MobC is a plasmid mobilization protein from Enterobacterales, part of the relaxosome that prepares plasmid DNA for transfer between cells. The target sequence, which may represent a single domain, was: MARPTKTESEKLTERVAFRVTLATKNEYELRLAQSGLSKSDFFRECVMTDRTEIIVPAPVTGDMRESLRLLSNIANNCNQIAHALNIANQAGLISDALVETVLSKVSALLETAKSQRK

The site lay along the target's C-terminal helices, a long and largely hydrophobic surface with some polar residues among the nonpolar ones. Facing it was a 75-residue minibinder of two helices, which started as: SPERERLLRNVERAKQVLLEAFINFFYAVMFALLNYSSASKDERKALMKEVGDRHKDFQKAQKEYRKAVREFLAN

The predicted pose of the binder on its target:
Amino acid sequence: MARPTKTESEKLTERVAFRVTLATKNEYELRLAQSGLSKSDFFRECVMTDRTEIIVPAPVTGDMRESLRLLSNIANNCNQIAHALNIANQAGLISDALVETVLSKVSALLETAKSQRK
Amino acid sequence: SPERERLLRNVERAKQVLLEAFINFFYAVMFALLNYSSASKDERKALMKEVGDRHKDFQKAQKEYRKAVREFLAN
Repeated sequence: MARPTKTESEKLTERVAFRVTLATKNEYELRLAQSGLSKSDFFRECVMTDRTEIIVPAPVTGDMRESLRLLSNIANNCNQIAHALNIANQAGLISDALVETVLSKVSALLETAKSQRK
Repeated sequence: SPERERLLRNVERAKQVLLEAFINFFYAVMFALLNYSSASKDERKALMKEVGDRHKDFQKAQKEYRKAVREFLAN
């Protein structure tokens, strides 16, 4: 498909400024964060789509923050597992307790990772 | 915006690389656990090297994922 663009309308050369109440600012900040859009893109979507309500793509931003949290949890557990295995190897013994602990953690982490592939 | 869409695709690509690195780490750990007790000293060294290498791959992929997310959220 052709890329119809109007160069002037796509350049960010203009500033829009106005004052709002603190409550309005806080609501704006929340909706902007939920949208996953830059300030300019958020404003453009509201104006250019001729809508009275902003459709917040909360799943995009919320999914990304949730993924960061879940994948950071996976990373922390992987570091703990690698560390525990290195220590056990220095002793020349991987205990039954360590095996059980690692298998339990890995099983839970794998399920979390599978949920993130979608 | 085309720029945000490219950054979002980069986040998704980095996420898939990270998840694959996790699965590879998972297999290395499971293989080590299953074979350690019966392994020779040299075999144990190889098992632990594989775990370490996959762990480093995972750490690198995590760094790239976090970088991609930061770039997306900044724009």

Every structure and every effect on binding described here was computed, not measured. Each candidate carried one or more binder mutations and was compared with the running best, initially the starting design.

The first candidate carried L73A, which seemed favorable to predicted binding. Near the end of the binder's second helix, L73 had rested against target M64, whereas alanine only grazed the target loop at P59 and V60. The contacts did not explain the gain, though a smaller side chain may have suited the space beside that loop. L73A was carried forward.

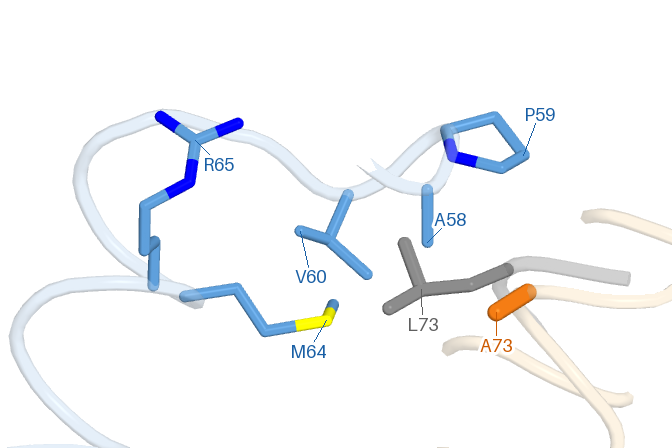
L73A near target P59, V60 and M64, with the old side chain in gray, the new one in orange and target residues in blue. Only one of the repeated predictions is pictured each time, with dashes for its possible hydrogen bonds; the text follows the consensus of the predictions, so the two can differ.

With this running best as the baseline, F72Q sharply lowered predicted affinity. The binder's phenylalanine had lain against target V60 and M64, but glutamine merely brushed P59 and M64, and binder Y36 also lost target L93. A polar amide was probably a poor substitute for a broad ring on this nonpolar patch. F72 stayed.

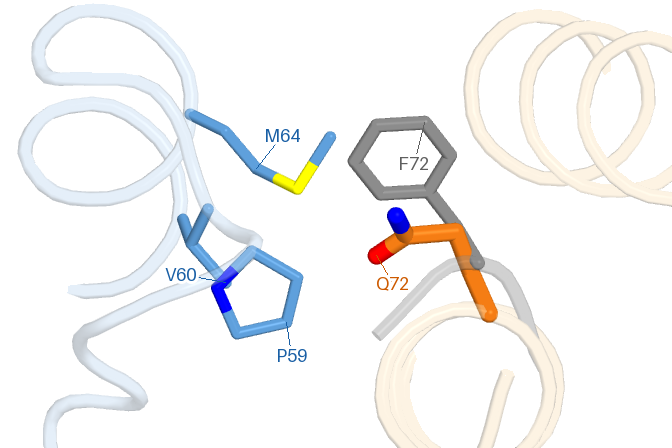
F72Q beside target P59, V60 and M64.

What M48L produced was much weaker predicted binding. In the binder's second helix, M48 had packed against target N89; with leucine, the complex could not be modelled reliably. The two side chains are similarly hydrophobic, so the difference may have lain in shape, since methionine is unbranched and flexible. The mutation was dropped.

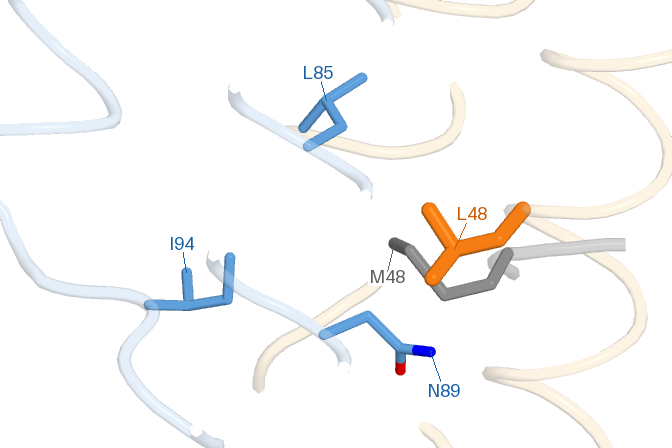
M48L with target L85, N89 and I94.

Y27D, in the first helix, seemed inconsequential for predicted binding. Neither tyrosine nor aspartate made lasting contact with the target, which probably explained why so large a chemical change was tolerated. Binder F22 lost its contact with target L110 at no evident cost, and the running best was unchanged.

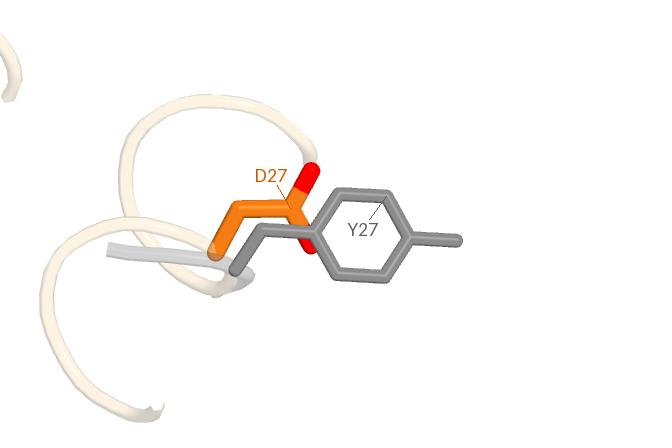
Y27D, with no target residue near enough to be drawn.

Against the same baseline, K15L greatly lowered predicted affinity. From the binder's first helix, K15 had hydrogen-bonded to target S67 and to both the side chain and backbone of Q116, while also packing against Q116. Leucine has no side-chain donor for such bonds, a likely reason that no dependable binding arrangement emerged. K15 was retained.

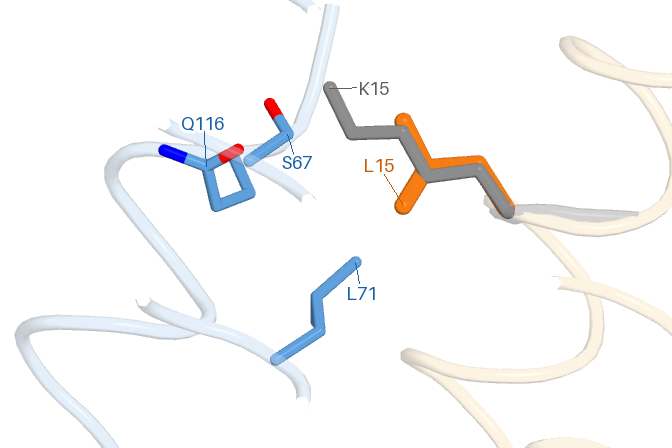
K15L laid onto the earlier design's pose, with target S67, L71 and Q116.

Y36F produced far weaker predicted binding. Like the binder's tyrosine, phenylalanine packed against target N89, G92, L93 and I94, but without the hydroxyl it lost the hydrogen bond to N89. The comparison suggested that this position benefited from a polar tip as well as from packing. The tyrosine stayed.

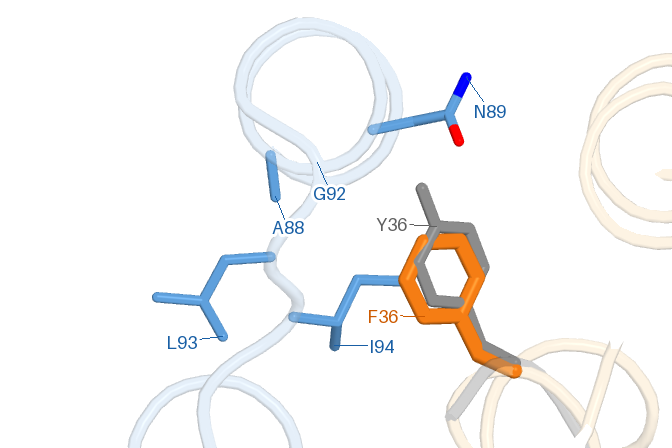
Y36F among target A88, N89, G92, L93 and I94.

The next candidate combined K15E, Y36F and H55F, which together seemed strongly unfavorable to predicted binding. Its placement on the target was uncertain. All three original residues had made hydrogen bonds: binder K15 to target S67 and Q116, Y36 to target N89, and H55, in the second helix, to target N79. Since Y36F had been costly alone, the shares of K15E and H55F could not be judged. None was kept.

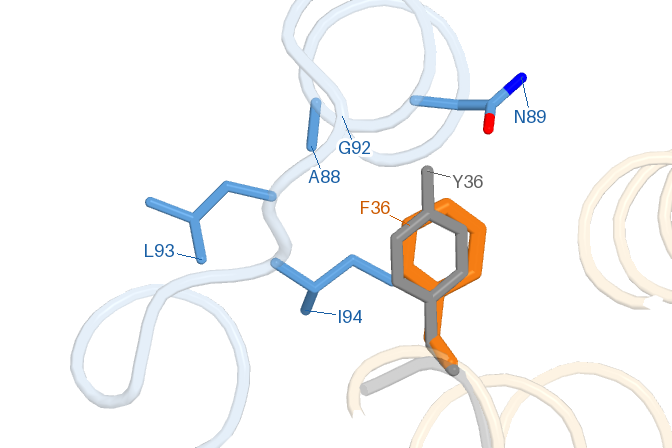
Y36F laid onto the earlier design's pose, with target A88, N89, G92, L93 and I94.

Relative to the running best, M48Y lowered predicted affinity steeply. The binder's methionine had lain against target N89, and tyrosine, like leucine, left the complex without a trustworthy model. A rigid ring and a branched chain may both have been unable to follow the path of the slender methionine, which remained in place.

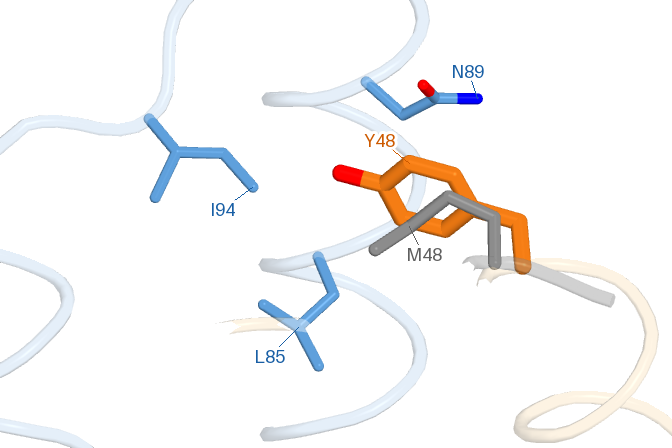
M48Y with target L85, N89 and I94.

What V17G, L34T and R66L produced together was tighter predicted binding. Binder positions 17 and 34, in the first helix, had no persistent target contact before or after. In the second helix, R66 had grazed target S72, while leucine grazed L68, and binder H55 gained packing against target C78. These small shifts did not clearly account for the gain, and no single mutation could be credited. All three entered the running best.

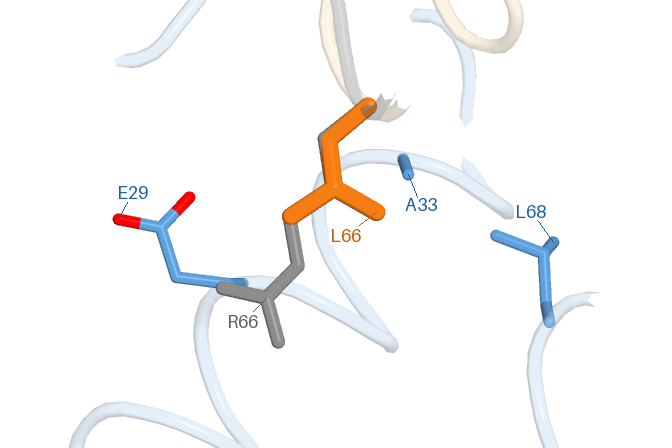
R66L, with the old binder laid onto the new pose, and target E29, A33 and L68.

Placed in this new running best, M48L again seemed strongly unfavorable to predicted binding. Binder M48 had now been touching both target L85 and N89, and leucine once more gave no reliable arrangement. The same result in a second background strengthened the inference that hydrophobicity alone was not enough here, and methionine was kept.

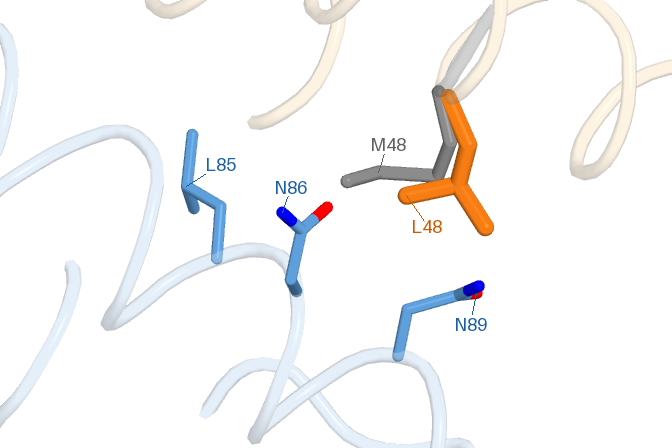
M48L laid onto the earlier design's pose, with target L85, N86 and N89.

The combination of F26Y, R44K and Q62S kept predicted affinity near baseline. At binder position 26, tyrosine preserved the packing on target V106 and L110, and at 44, lysine preserved the hydrogen bond to the backbone of target G92. Serine at 62 gave up only a faint contact with target A75. Elsewhere, binder L33 gained target V99 and L103, binder F25 lost target A82, and binder K15 exchanged packing on target L71 for Q116. The main interactions apparently survived, but the set was not adopted.

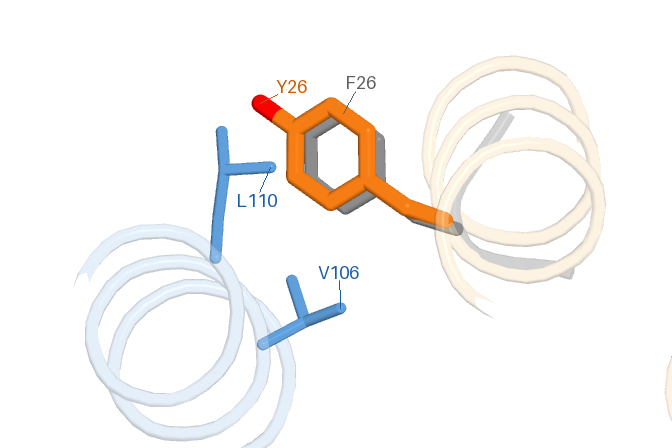
F26Y against target V106 and L110.

L33A, Y65R and R70P together produced much weaker predicted binding, and the binder could not be placed with confidence. Binder L33 had packed against target I94 and V102, and binder Y65 against target L68 and L71; binder R70 had made no stable contact. Alanine removed nonpolar bulk, arginine brought charge to a hydrophobic patch, and proline could have disrupted the second helix. Any of these might have been responsible, and all were discarded.

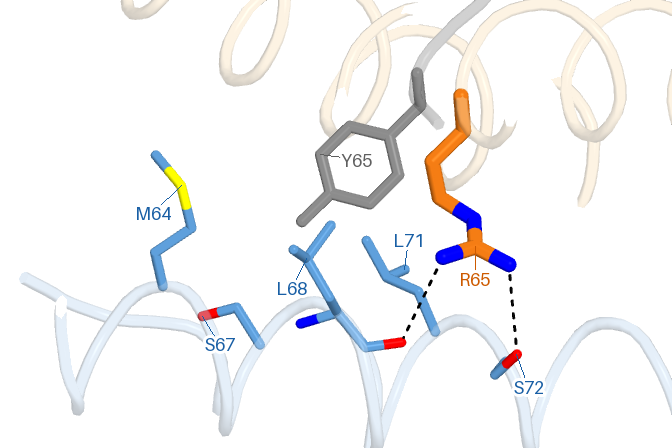
Y65R with target M64, S67, L68, L71 and S72.

F22M, when placed in the running best, seemed favorable to predicted binding. Midway along the binder's first helix, phenylalanine had contacted target I74, C78, L109, L110 and A113, whereas methionine settled against L71, I74 and A75. Binder K15 regained a hydrogen bond and added packing with target S67, and binder Q16 bonded to the backbone of target K118. Toward the other end, binder Y36 lost target G92 and L93, and binder R44 lost its bond to G92. The flexible side chain may have let the helix seat differently. F22M was carried forward.

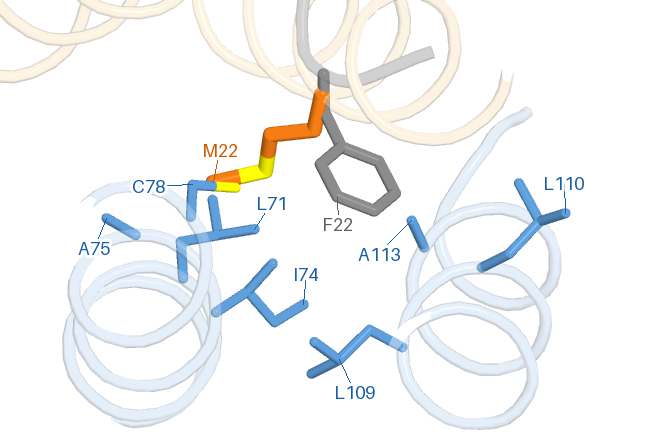
F22M among target L71, I74, A75, C78, L109, L110 and A113.

With that design as the baseline, E12Y, Y27S and F72L together lowered predicted affinity. Tyrosine at binder position 12 traded a salt bridge with target K118 for a glancing contact. Binder Y27 had by now come to pack on target L110 and hydrogen-bond to K114, but serine only brushed L110. Leucine at 72 still met target M64, although binder V69 lost that residue and binder K15 lost its packing on target S67. The lost polar interactions were plausible causes, but none was isolated. The set was dropped.

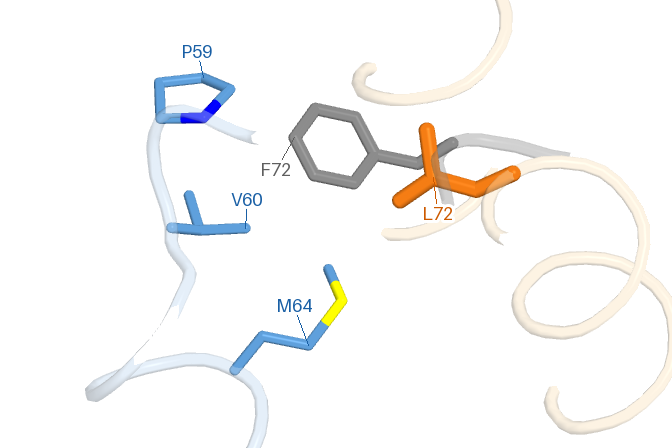
F72L beside target P59, V60 and M64.

What F25Y produced was essentially unaltered predicted binding. In the binder's first helix, phenylalanine had packed on target C78, I81 and A82; tyrosine kept the packing on C78 and hydrogen-bonded to the backbones of C78 and A82. Binder T34 gained target L103 and binder F72 gained target T61, but binder V29 lost target I81, and binder Y36 lost its bond to target N89. Gains and losses apparently balanced, so F25 stayed.

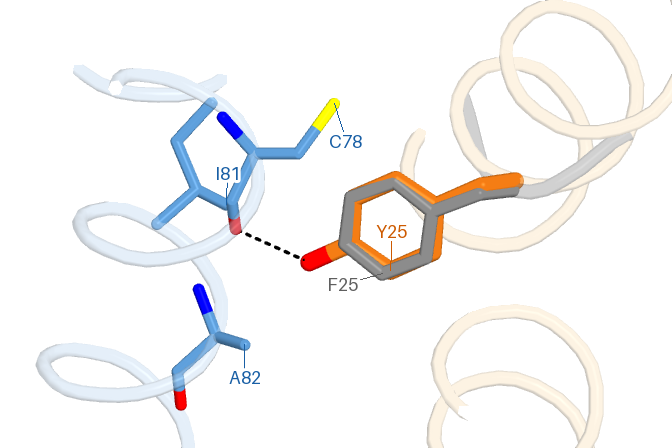
F25Y with target C78, I81 and A82.

E12K, F25N and L33E seemed, as a group, strongly unfavorable to predicted binding. No credible complex emerged. Lysine reversed the binder charge that had paired with target K118, and asparagine removed the ring covering target C78, I81 and A82. Glutamate put a charge where binder L33 had nestled among target L85, I94, V99, V102 and L103. Each was a plausible mismatch, though their effects could not be separated, and none was retained.

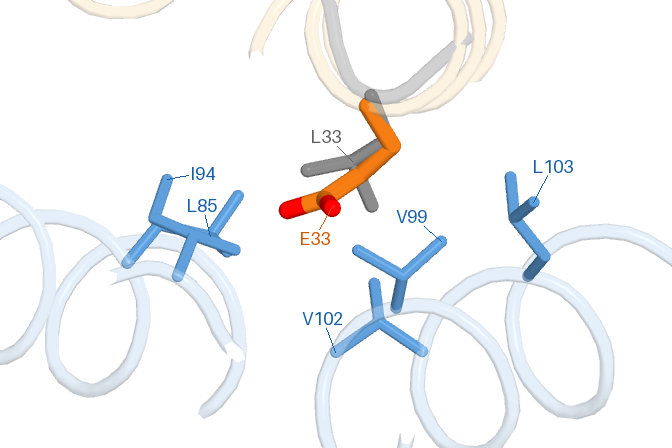
L33E laid onto the earlier design's pose, with target L85, I94, V99, V102 and L103.

Against the running best, Q16L, F26I and L33F together greatly lowered predicted affinity. Leucine at binder position 16 kept target R117 but lost the packing and backbone hydrogen bond with K118. Isoleucine at 26 kept target V106, L109 and L110 but no longer reached I74 and C78. Phenylalanine at 33 exchanged target I94 for L98, and binder F25 lost target I81. All the new residues were hydrophobic, suggesting that reach, shape or the lost hydrogen bond mattered. The running best stood.

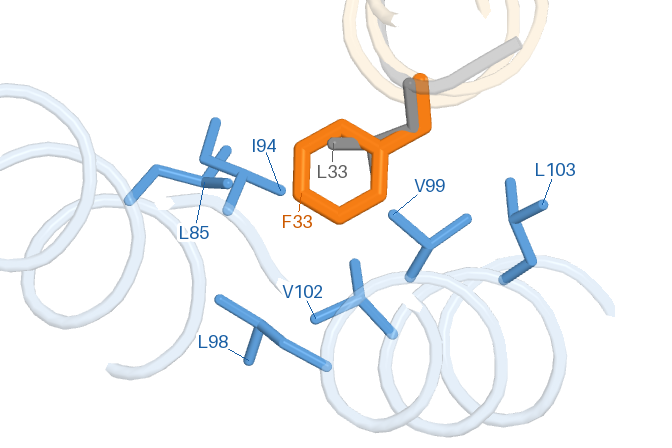
L33F among target L85, I94, L98, V99, V102 and L103.

M30Q, Y36R and Q62N produced little change in predicted binding. Glutamine at binder position 30 kept methionine's contacts with target L103 and V106, and position 62 still just brushed target A75. Arginine at 36 gave up the bond to target N89, but bonded to the backbone of I94, packed on I94 and V99, and formed a salt bridge with D96. Binder Y27 and T34 gained packing on target K114 and L103, respectively, while binder L33 lost target I94. Unlike phenylalanine, arginine offered a polar tip, which may have compensated through new partners. These mutations were not adopted.

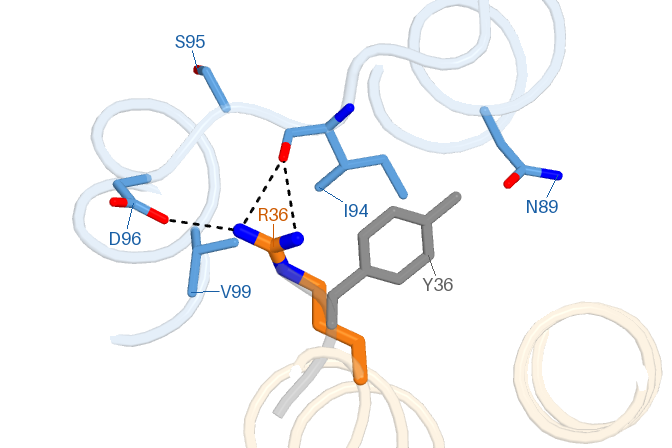
Y36R with target N89, I94, S95, D96 and V99.

The best design overall therefore carried V17G, F22M, L34T, R66L and L73A. It was predicted to bind far better than the start, with a confidently modelled interface, and its sequence was: SPERERLLRNVERAKQGLLEAMINFFYAVMFALTNYSSASKDERKALMKEVGDRHKDFQKAQKEYLKAVREFAAN

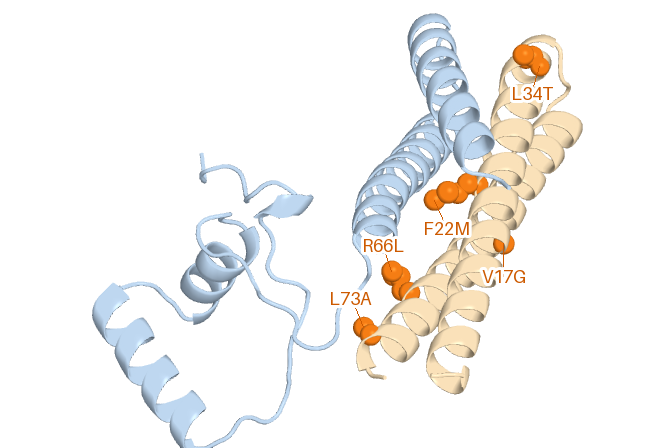
The whole final complex, with the target in pale blue, the binder in pale orange and side chains that differ from the start as orange spheres.

The predictions favored a long hydrophobic face with well-fitted side chains. On the binder, that meant flexible methionine at 22 against target L71, I74 and A75, methionine at 48 against target L85, N89 and I94, and phenylalanine at 72 against target M64, with a small residue beside it at 73. Aromatic rings at binder positions 25 and 26 covered the region around target C78, binder L33 filled the cluster around target V102, and binder Y65 lay on target L68 and L71, although the evidence for 26, 33 and 65 came only from combined mutations.

Around that face, the predictions favored polar partners: binder K15 for target S67, and a hydrogen-bonding side chain at binder position 36 near target N89 and I94. Binder E12 and Q16 with target K118, binder Y27 with target K114, and binder H55 with target N79 were also part of the favored interface, but those bonds were never tested in isolation. The clearest things to avoid were leucine or tyrosine at 48, glutamine at 72, and purely nonpolar replacements at 15 or 36. Less directly, the predictions also argued against bringing charge into the hydrophobic patches or proline into a helix.